Tuning a helical minibinder against a DUF4468 domain-containing protein

The starting design is a 90-residue minibinder that lays its third and fourth helices against a DUF4468 domain-containing protein from Gammaproteobacteria. All the structures and binding effects here come from computational prediction rather than laboratory measurement.

Target: MNISVKKTIGCIAVITMLSGCQTVSVYEPVEVTKIVNIPNHTQSNIYNKTRQWFSQYFVSGKSVVDYEDKETGTIIGNAIASNGTDPSGLIKYDFEYNIRIDTKDNKFRAMTTIVKHTNTDYTRTYDAVAITKERQADAEKKVSDIVNQIKSYVIDNETNANTDW

Starting binder: SKIEKLLKEIIKITKELEKEDPEFPKKLLELIKAREKAKEAEKNGEPRIQRFILYEAIYATSKEMNKKQAKKFGKLFLKLHKFFEELENQ

This is the structural model for those sequences.
Amino acid sequence: MNISVKKTIGCIAVITMLSGCQTVSVYEPVEVTKIVNIPNHTQSNIYNKTRQWFSQYFVSGKSVVDYEDKETGTIIGNAIASNGTDPSGLIKYDFEYNIRIDTKDNKFRAMTTIVKHTNTDYTRTYDAVAITKERQADAEKKVSDIVNQIKSYVIDNETNANTDW
Amino acid sequence: SKIEKLLKEIIKITKELEKEDPEFPKKLLELIKAREKAKEAEKNGEPRIQRFILYEAIYATSKEMNKKQAKKFGKLFLKLHKFFEELENQ
């Protein structure tokens, strides 16, 4: 094999590897804020229903409520969630997120951050320094779905102190 | 021996996957190289970049496989890892 062919093969391999990485960025957390309107609900009702949601559904794995203050209407939680595996099952993707709910009459504010991504392989778990846009979008959707679950729970009249027991 | 059993299984699974993808042995060699780079980077205290490269190569390899082939690939890679560990511990 002459030198020219060897250099050509090497360049093709480098270009292919770089092309595979062009959708990748160094991960830096971003806080996302969403205002959720819930007409005809007091701050106290929204707070109590939100806290009930955390007690009933924020209970898996590494889920923890780090802060709650009924006077200010604030609840802060942290959790680890699964983001799936690669098709072979060798790599498990997880992410840690923070969720802060601030309540007022007729609304709450959800402030969410995907704090970090972690990867578990056949040997160990470690923090990801980079993430694909696809996996980041999937994690963001899961967190957004959680905010929607809280809204649905707060407006669900079936959970408001059922008096037929 | 345990090493010889692992090698026979590795060769068998590699041939099965080659029937579905003639380029698979080349992909496997690149994965072995990426594994060794990630292991060396771990000894130097910063494995994360090289492991990201390895993970993306694993993902790229497996995403074009059906479920059965992807399981075989995962099993093969674990046997390769064990095989190299046994060689190091001799």

On binder helix 3, R51 and Y55 meet target D121, F52 rests against target V24 and A130, and E56 pairs with target R135. Binder I58, Y59 and S62, with A70 and F73 from helix 4, line the target's D86 to I91 loop, while binder F77, L78 and H81 gather around target Y122. Each round mutates the best design so far, called the reference.

1. R51H, S62L, A70W and F77Y go in together. R51 forms a salt bridge with target D121, S62 hydrogen bonds to target D86, A70 touches target P87, and F77 lies against target L90 and Y122. Under these mutations, predicted affinity goes down sharply. The binder cannot be placed reliably, so crowding at the target loop is only a guess.

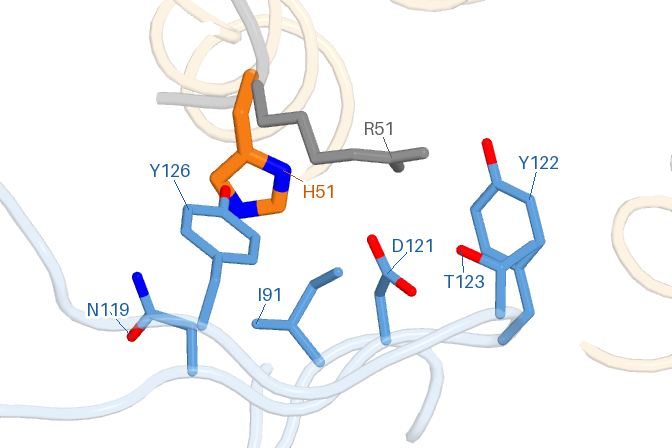
R51H near target D121 and Y126, with the old side chain gray, the new one orange and target residues blue. Here and below, any dashes link polar atoms that lie close in one sampled model; the description keeps to bonds found in a majority of the models.

2. A70L alone enlarges the small helix 4 side chain touching target P87. Compared with the reference, it produces far looser modelled binding. No dependable arrangement emerges. Leucine may be hard to accommodate with the rest of the interface as it currently stands.

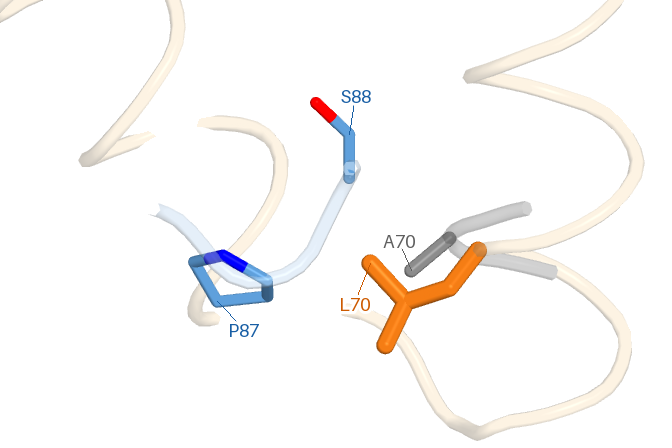
A70L beside target P87 and S88.

3. E42F, R48F, I58V and S62A alter, respectively, a salt bridge to target R124, contact with target V129, packing against target L90 and I91, and the hydrogen bond to target D86. Carrying them, the binder is predicted to interact much more weakly than the reference. Its position is uncertain, and no single mutation can be blamed.

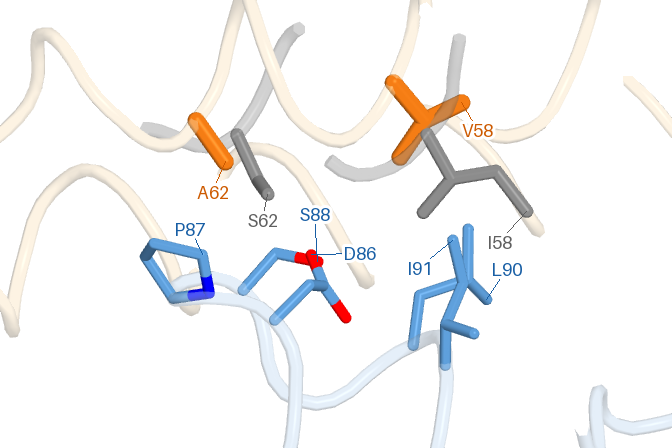
I58V and S62A along target D86, P87, L90 and I91.

4. E42H replaces the helix 2 glutamate paired with target R124. Computed affinity holds about steady, and the starting design remains the reference. The binder shifts and histidine finds no lasting partner, which suggests that this salt bridge is dispensable.

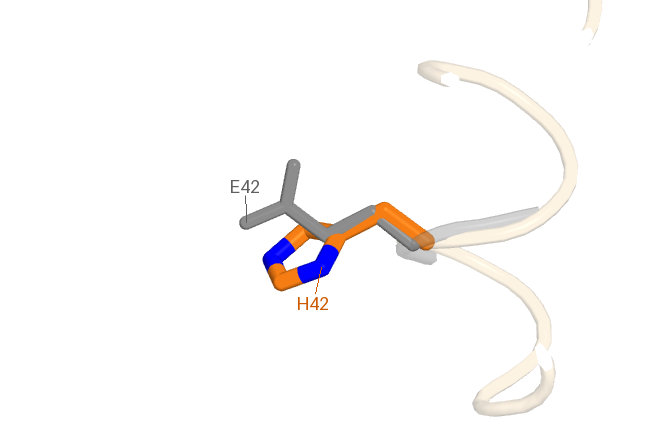
E42H, with no target residue close enough to draw.

5. R35V, R51E and K63R change residues that graze target Y122 (R35) and P87 (K63) and reverse the charge facing target D121. Against the reference, they produce far looser predicted binding. There is no trustworthy complex to inspect, though repulsion between the new glutamate and target D121 could contribute.

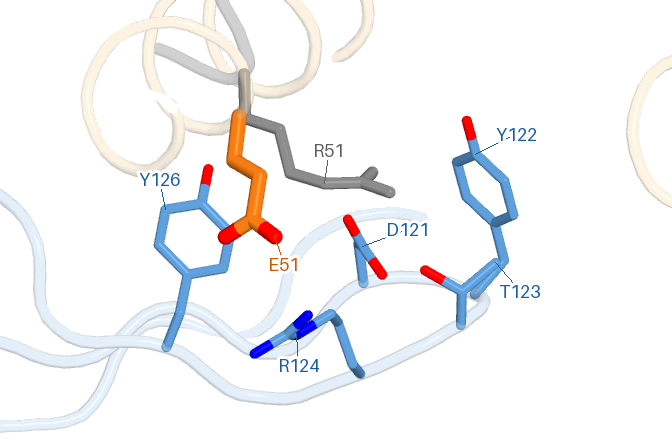
R51E near target D121, R124 and Y126.

6. R51V puts a short, branched hydrophobic residue in place of the arginine that pairs with target D121 and leans on target Y126. The binder's modelled interaction is stronger than that of the reference, so V51 is carried forward. Valine loses the salt bridge but keeps the ring contact. Perhaps, beside binder Y55, the charge pair does not repay the cost of ordering and desolvating arginine.

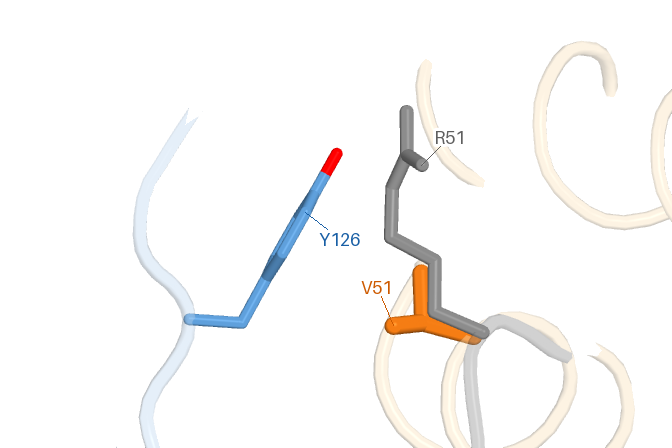
R51V beside target Y126.

7. I11A, I32V and K37L alter residues in helices 1 and 2 that have no consistent target contact. Under these mutations, predicted affinity falls steeply, and the binder has no well-defined placement. Interface contacts don't explain this; trimming the isoleucines might weaken the binder's own fold.

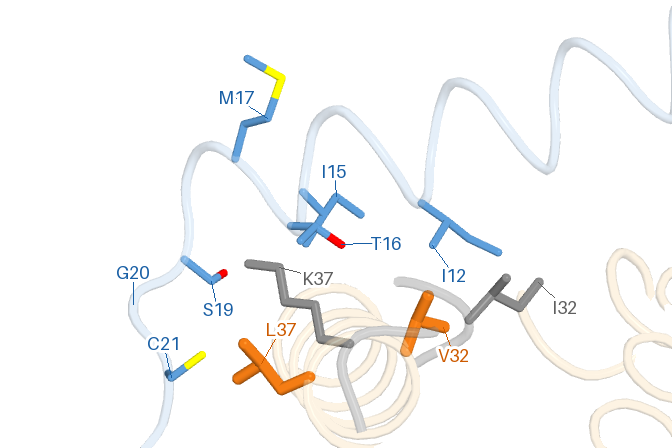
K37L and I32V, with target I12, I15, T16 and M17.

8. K37V, E42L and F52S come next. K37 has no regular partner, E42 now engages target R124 and Y126, and F52 covers target V24 and A130. Compared with the reference, the set gives far looser computed binding. The docking is unresolved, but serine would plausibly leave the hydrophobic patch under F52 uncovered.

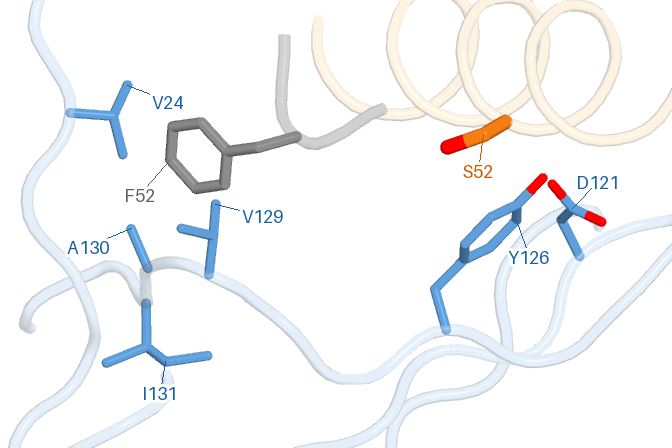
F52S near target V24 and A130.

9. R48E, V51R, Y55H and A70L are combined. R48 touches target V129, V51 target Y126 and A70 target P87, while Y55 sits among target I91, N119 and Y126 and hydrogen bonds to target D121. The predicted interaction is stronger than that of the reference, and all four are kept. In a shifted pose, H55 hydrogen bonds to target N119 as well as D121. R51 regains its salt bridge and hydrogen bonds to target Y122 and Y126, E48 stays against target V129, and L70 reaches target P87 and S88 as binder S62 leaves the latter. This sequence differs from round 2 only by R48E and Y55H, so one or both apparently make L70 acceptable.

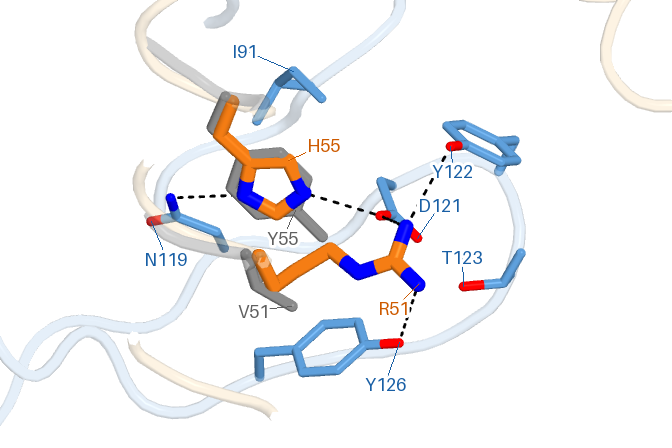
Y55H and V51R among target I91, N119, D121, Y122 and Y126.

10. E42N, F52E and K63R affect, in turn, a hydrogen bond to target Y126, the cover over target V24 and A130, and a glancing contact with target P87. Expected affinity goes down a long way, with no convincing bound geometry. As in round 8, a polar replacement for F52 is a reasonable suspect, though it is never tested alone.

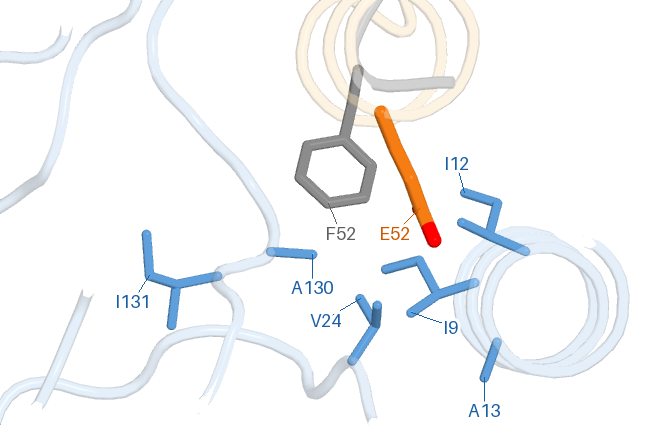
F52E near target V24, A130 and I131.

11. L54Y, S62A and G74K arrive together. L54 brushes target Y122, G74 brushes target L90, and S62 touches target P87 while hydrogen bonding to target D86. Compared with the reference, they produce tighter predicted binding and are carried forward. Y54 only grazes target D121, A62 keeps target P87 without the hydrogen bond, and K74 lies against target L90. The binder shifts, bringing H55 onto target Y126, while F77 loses its packing with target Y122 and L78 with target L90. Lysine's aliphatic stem may cover the leucine usefully, but the gain belongs to the set.

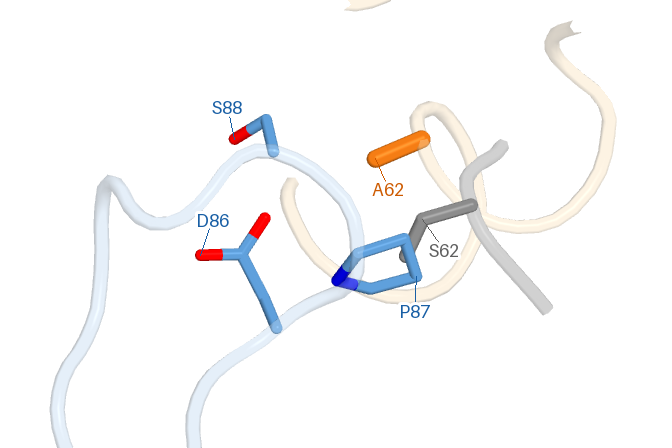
S62A beside target D86, P87 and S88.

12. E30Q neutralizes a helix 2 residue with no persistent target contact. Carrying it, the binder forms a modelled interaction that roughly matches the reference, which stays. The pose moves, but glutamine also finds no partner, so this charge seems unimportant.

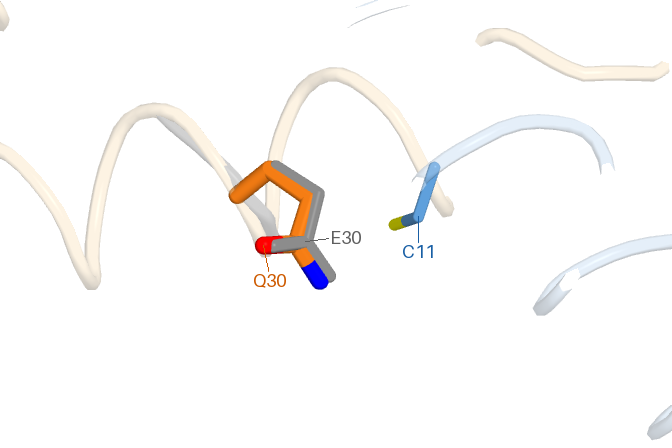
E30Q with target C11.

13. A60I, K63W and H81M replace an alanine with no stable contact, a lysine skimming target P87 and a histidine resting against target Y122. Under these mutations, predicted affinity drops heavily. The complex is too uncertain to read. Losing the ring against target Y122 or adding bulk to helix 3 could each be responsible.

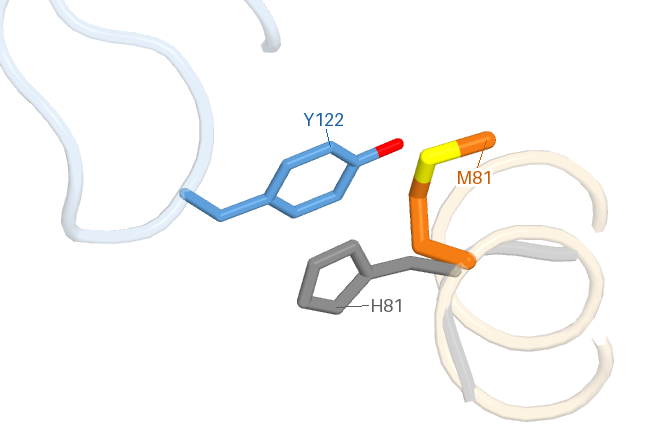
H81M beside target Y122.

14. E30F, E42D, E48D and A62L are next. E30 has no partner, E42 skims target Y126, E48 skims target D127 and V129, and A62 touches target P87. Computed binding is looser than for the reference. F30 stays unengaged and D48 only grazes target Y126, but D42 pairs with target R124 and hydrogen bonds to target Y126, and L62 contacts target D86 and P87. Helix 4 gains some contacts, yet L70 and F73 lose packing with target S88, and H81 with target Y122. The larger residue at 62 may be disturbing that helix's fit.

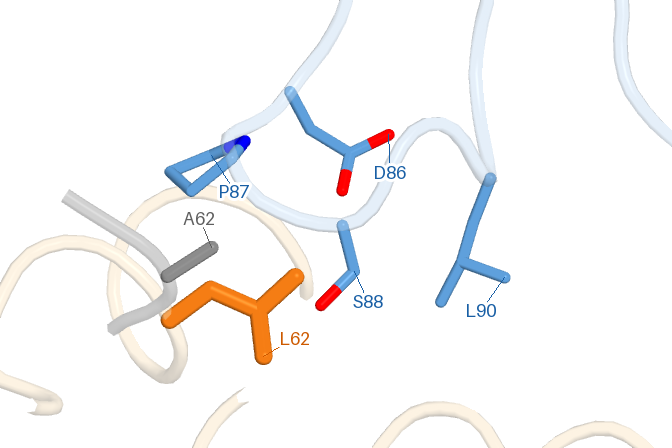
A62L against the target loop at D86, P87, S88 and L90.

15. H55N, A57K and A62S change the histidine bonded to target N119 and D121, an alanine without steady contact, and the alanine against target P87. The predicted interaction is much weaker than that of the reference. N55 hydrogen bonds to target D121 and Y126 but loses target N119, K57 finds no partner, and S62 recovers target D86. As the binder shifts, E56 loses target R135, and R51 gives up its hydrogen bond to target Y126 and approaches the like charge of target R124. These costs probably outweigh the recovered bond.

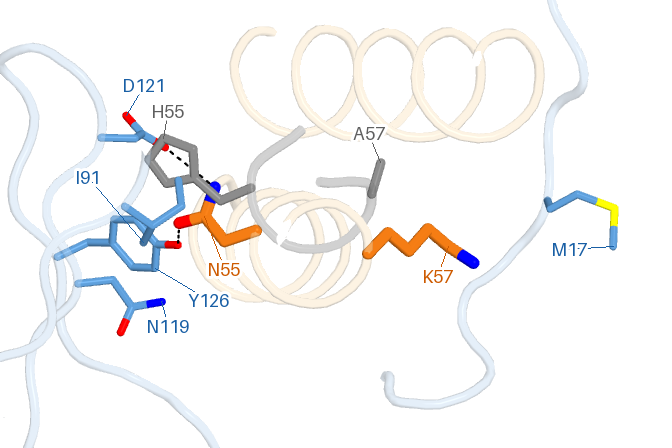
H55N and A57K with target M17, I91, N119, D121 and Y126.

16. E30I makes the unpartnered helix 2 glutamate hydrophobic. Predicted affinity is essentially level, and the reference is unchanged. Isoleucine makes no lasting contact either, consistent with position 30 lying outside the working interface.

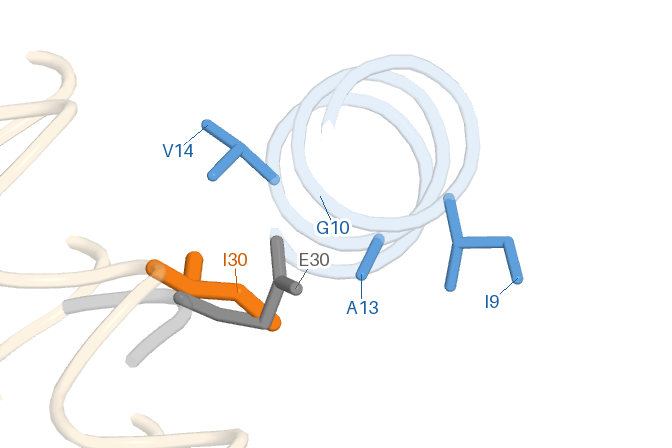
E30I with target I9, G10, A13 and V14.

17. R51F, Y54R, H55W and F84W go in at once. R51 and H55 both engage target D121 and Y126, Y54 lightly touches target D121, and F84 has no regular contact. Against the reference, they produce far looser modelled binding, without a credible docked position. The large aromatics at 51 and 55 probably cannot reproduce the polar network around target D121.

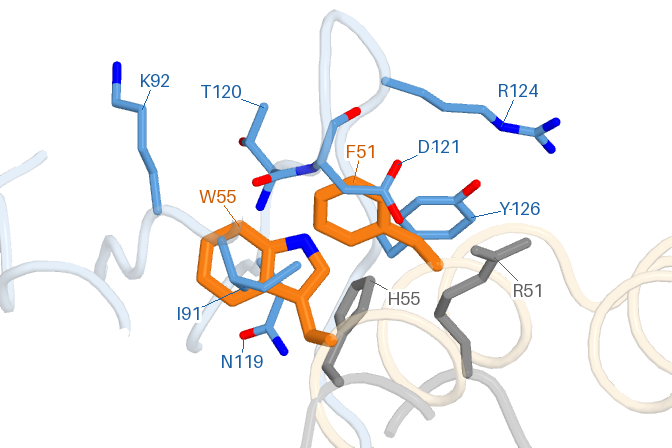
H55W and R51F near target I91, N119, D121 and Y126.

18. R51D, H55Q, L70A and F77M alter the same partners of target D121, the leucine over target P87 and S88, and the phenylalanine against target L90. Carrying them, the binder is expected to interact more weakly than the reference. In a shifted pose, D51 pairs with target R124 instead, Q55 hydrogen bonds to target N119, D121 and Y126, A70 retains only target S88, and M77 stays on target L90. New contacts elsewhere, including a hydrogen bond from binder Y54 to target Y122, apparently do not make up for the lost arginine interactions and reduced packing.

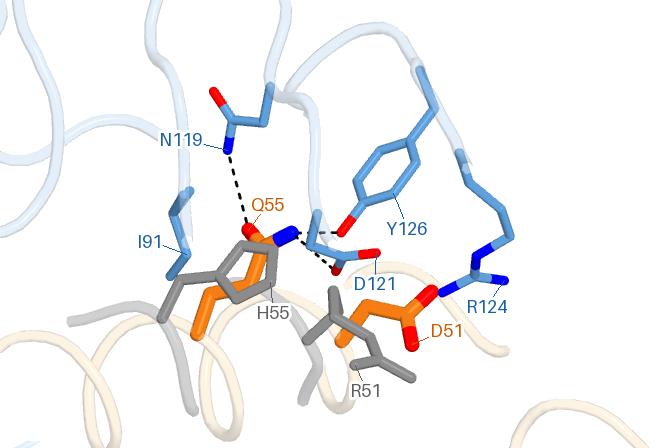
H55Q and R51D among target N119, D121, R124 and Y126.

The best design is the one from round 11, predicted to bind far better than the start. It carries R48E, L54Y, Y55H, S62A, A70L and G74K, with position 51 back at arginine.

Final binder: SKIEKLLKEIIKITKELEKEDPEFPKKLLELIKAREKAKEAEKNGEPEIQRFIYHEAIYATAKEMNKKQLKKFKKLFLKLHKFFEELENQ

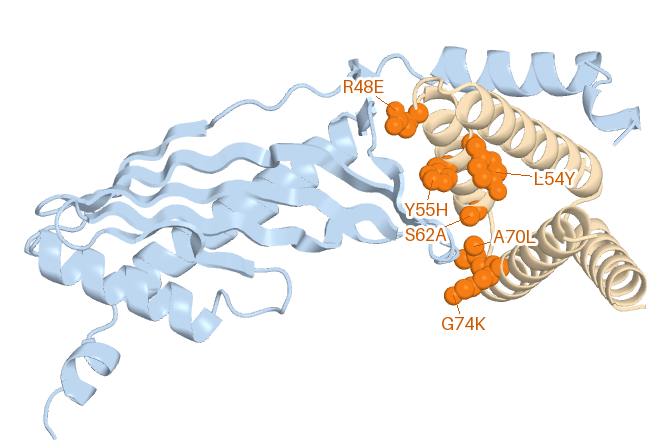
The final complex, with the target pale blue, the binder pale orange and side chains that differ from the start as orange spheres.

For this target, the predictions favor a polar center with hydrophobic packing on either side. At the center, binder H55 hydrogen bonds to target N119 and D121, and R51 spans target D121 and Y126. Position 51 may depend on its neighbors, since valine is preferred to arginine in the starting background. On one side, the favored design sets I49, F52 and I53 against target V129, V24, A130 and L18, with acidic E56 facing target R135. On the other, I58, Y59, a small A62, L70, F73, K74 and F77 wrap the target loop around P87 and L90, while L78 and H81 hold target Y122.

The predictions disfavor combinations with a polar residue at binder position 52, an acid at 51, large aromatics at both 51 and 55, leucine at 62, or trimmed isoleucines in helices 1 and 2, although none of these is isolated. Position 30 is tolerant, and the salt bridge from 42 looks optional. Leucine at 70 appears in favored designs only alongside other mutations, so judge a side chain by how the whole binder sits with it.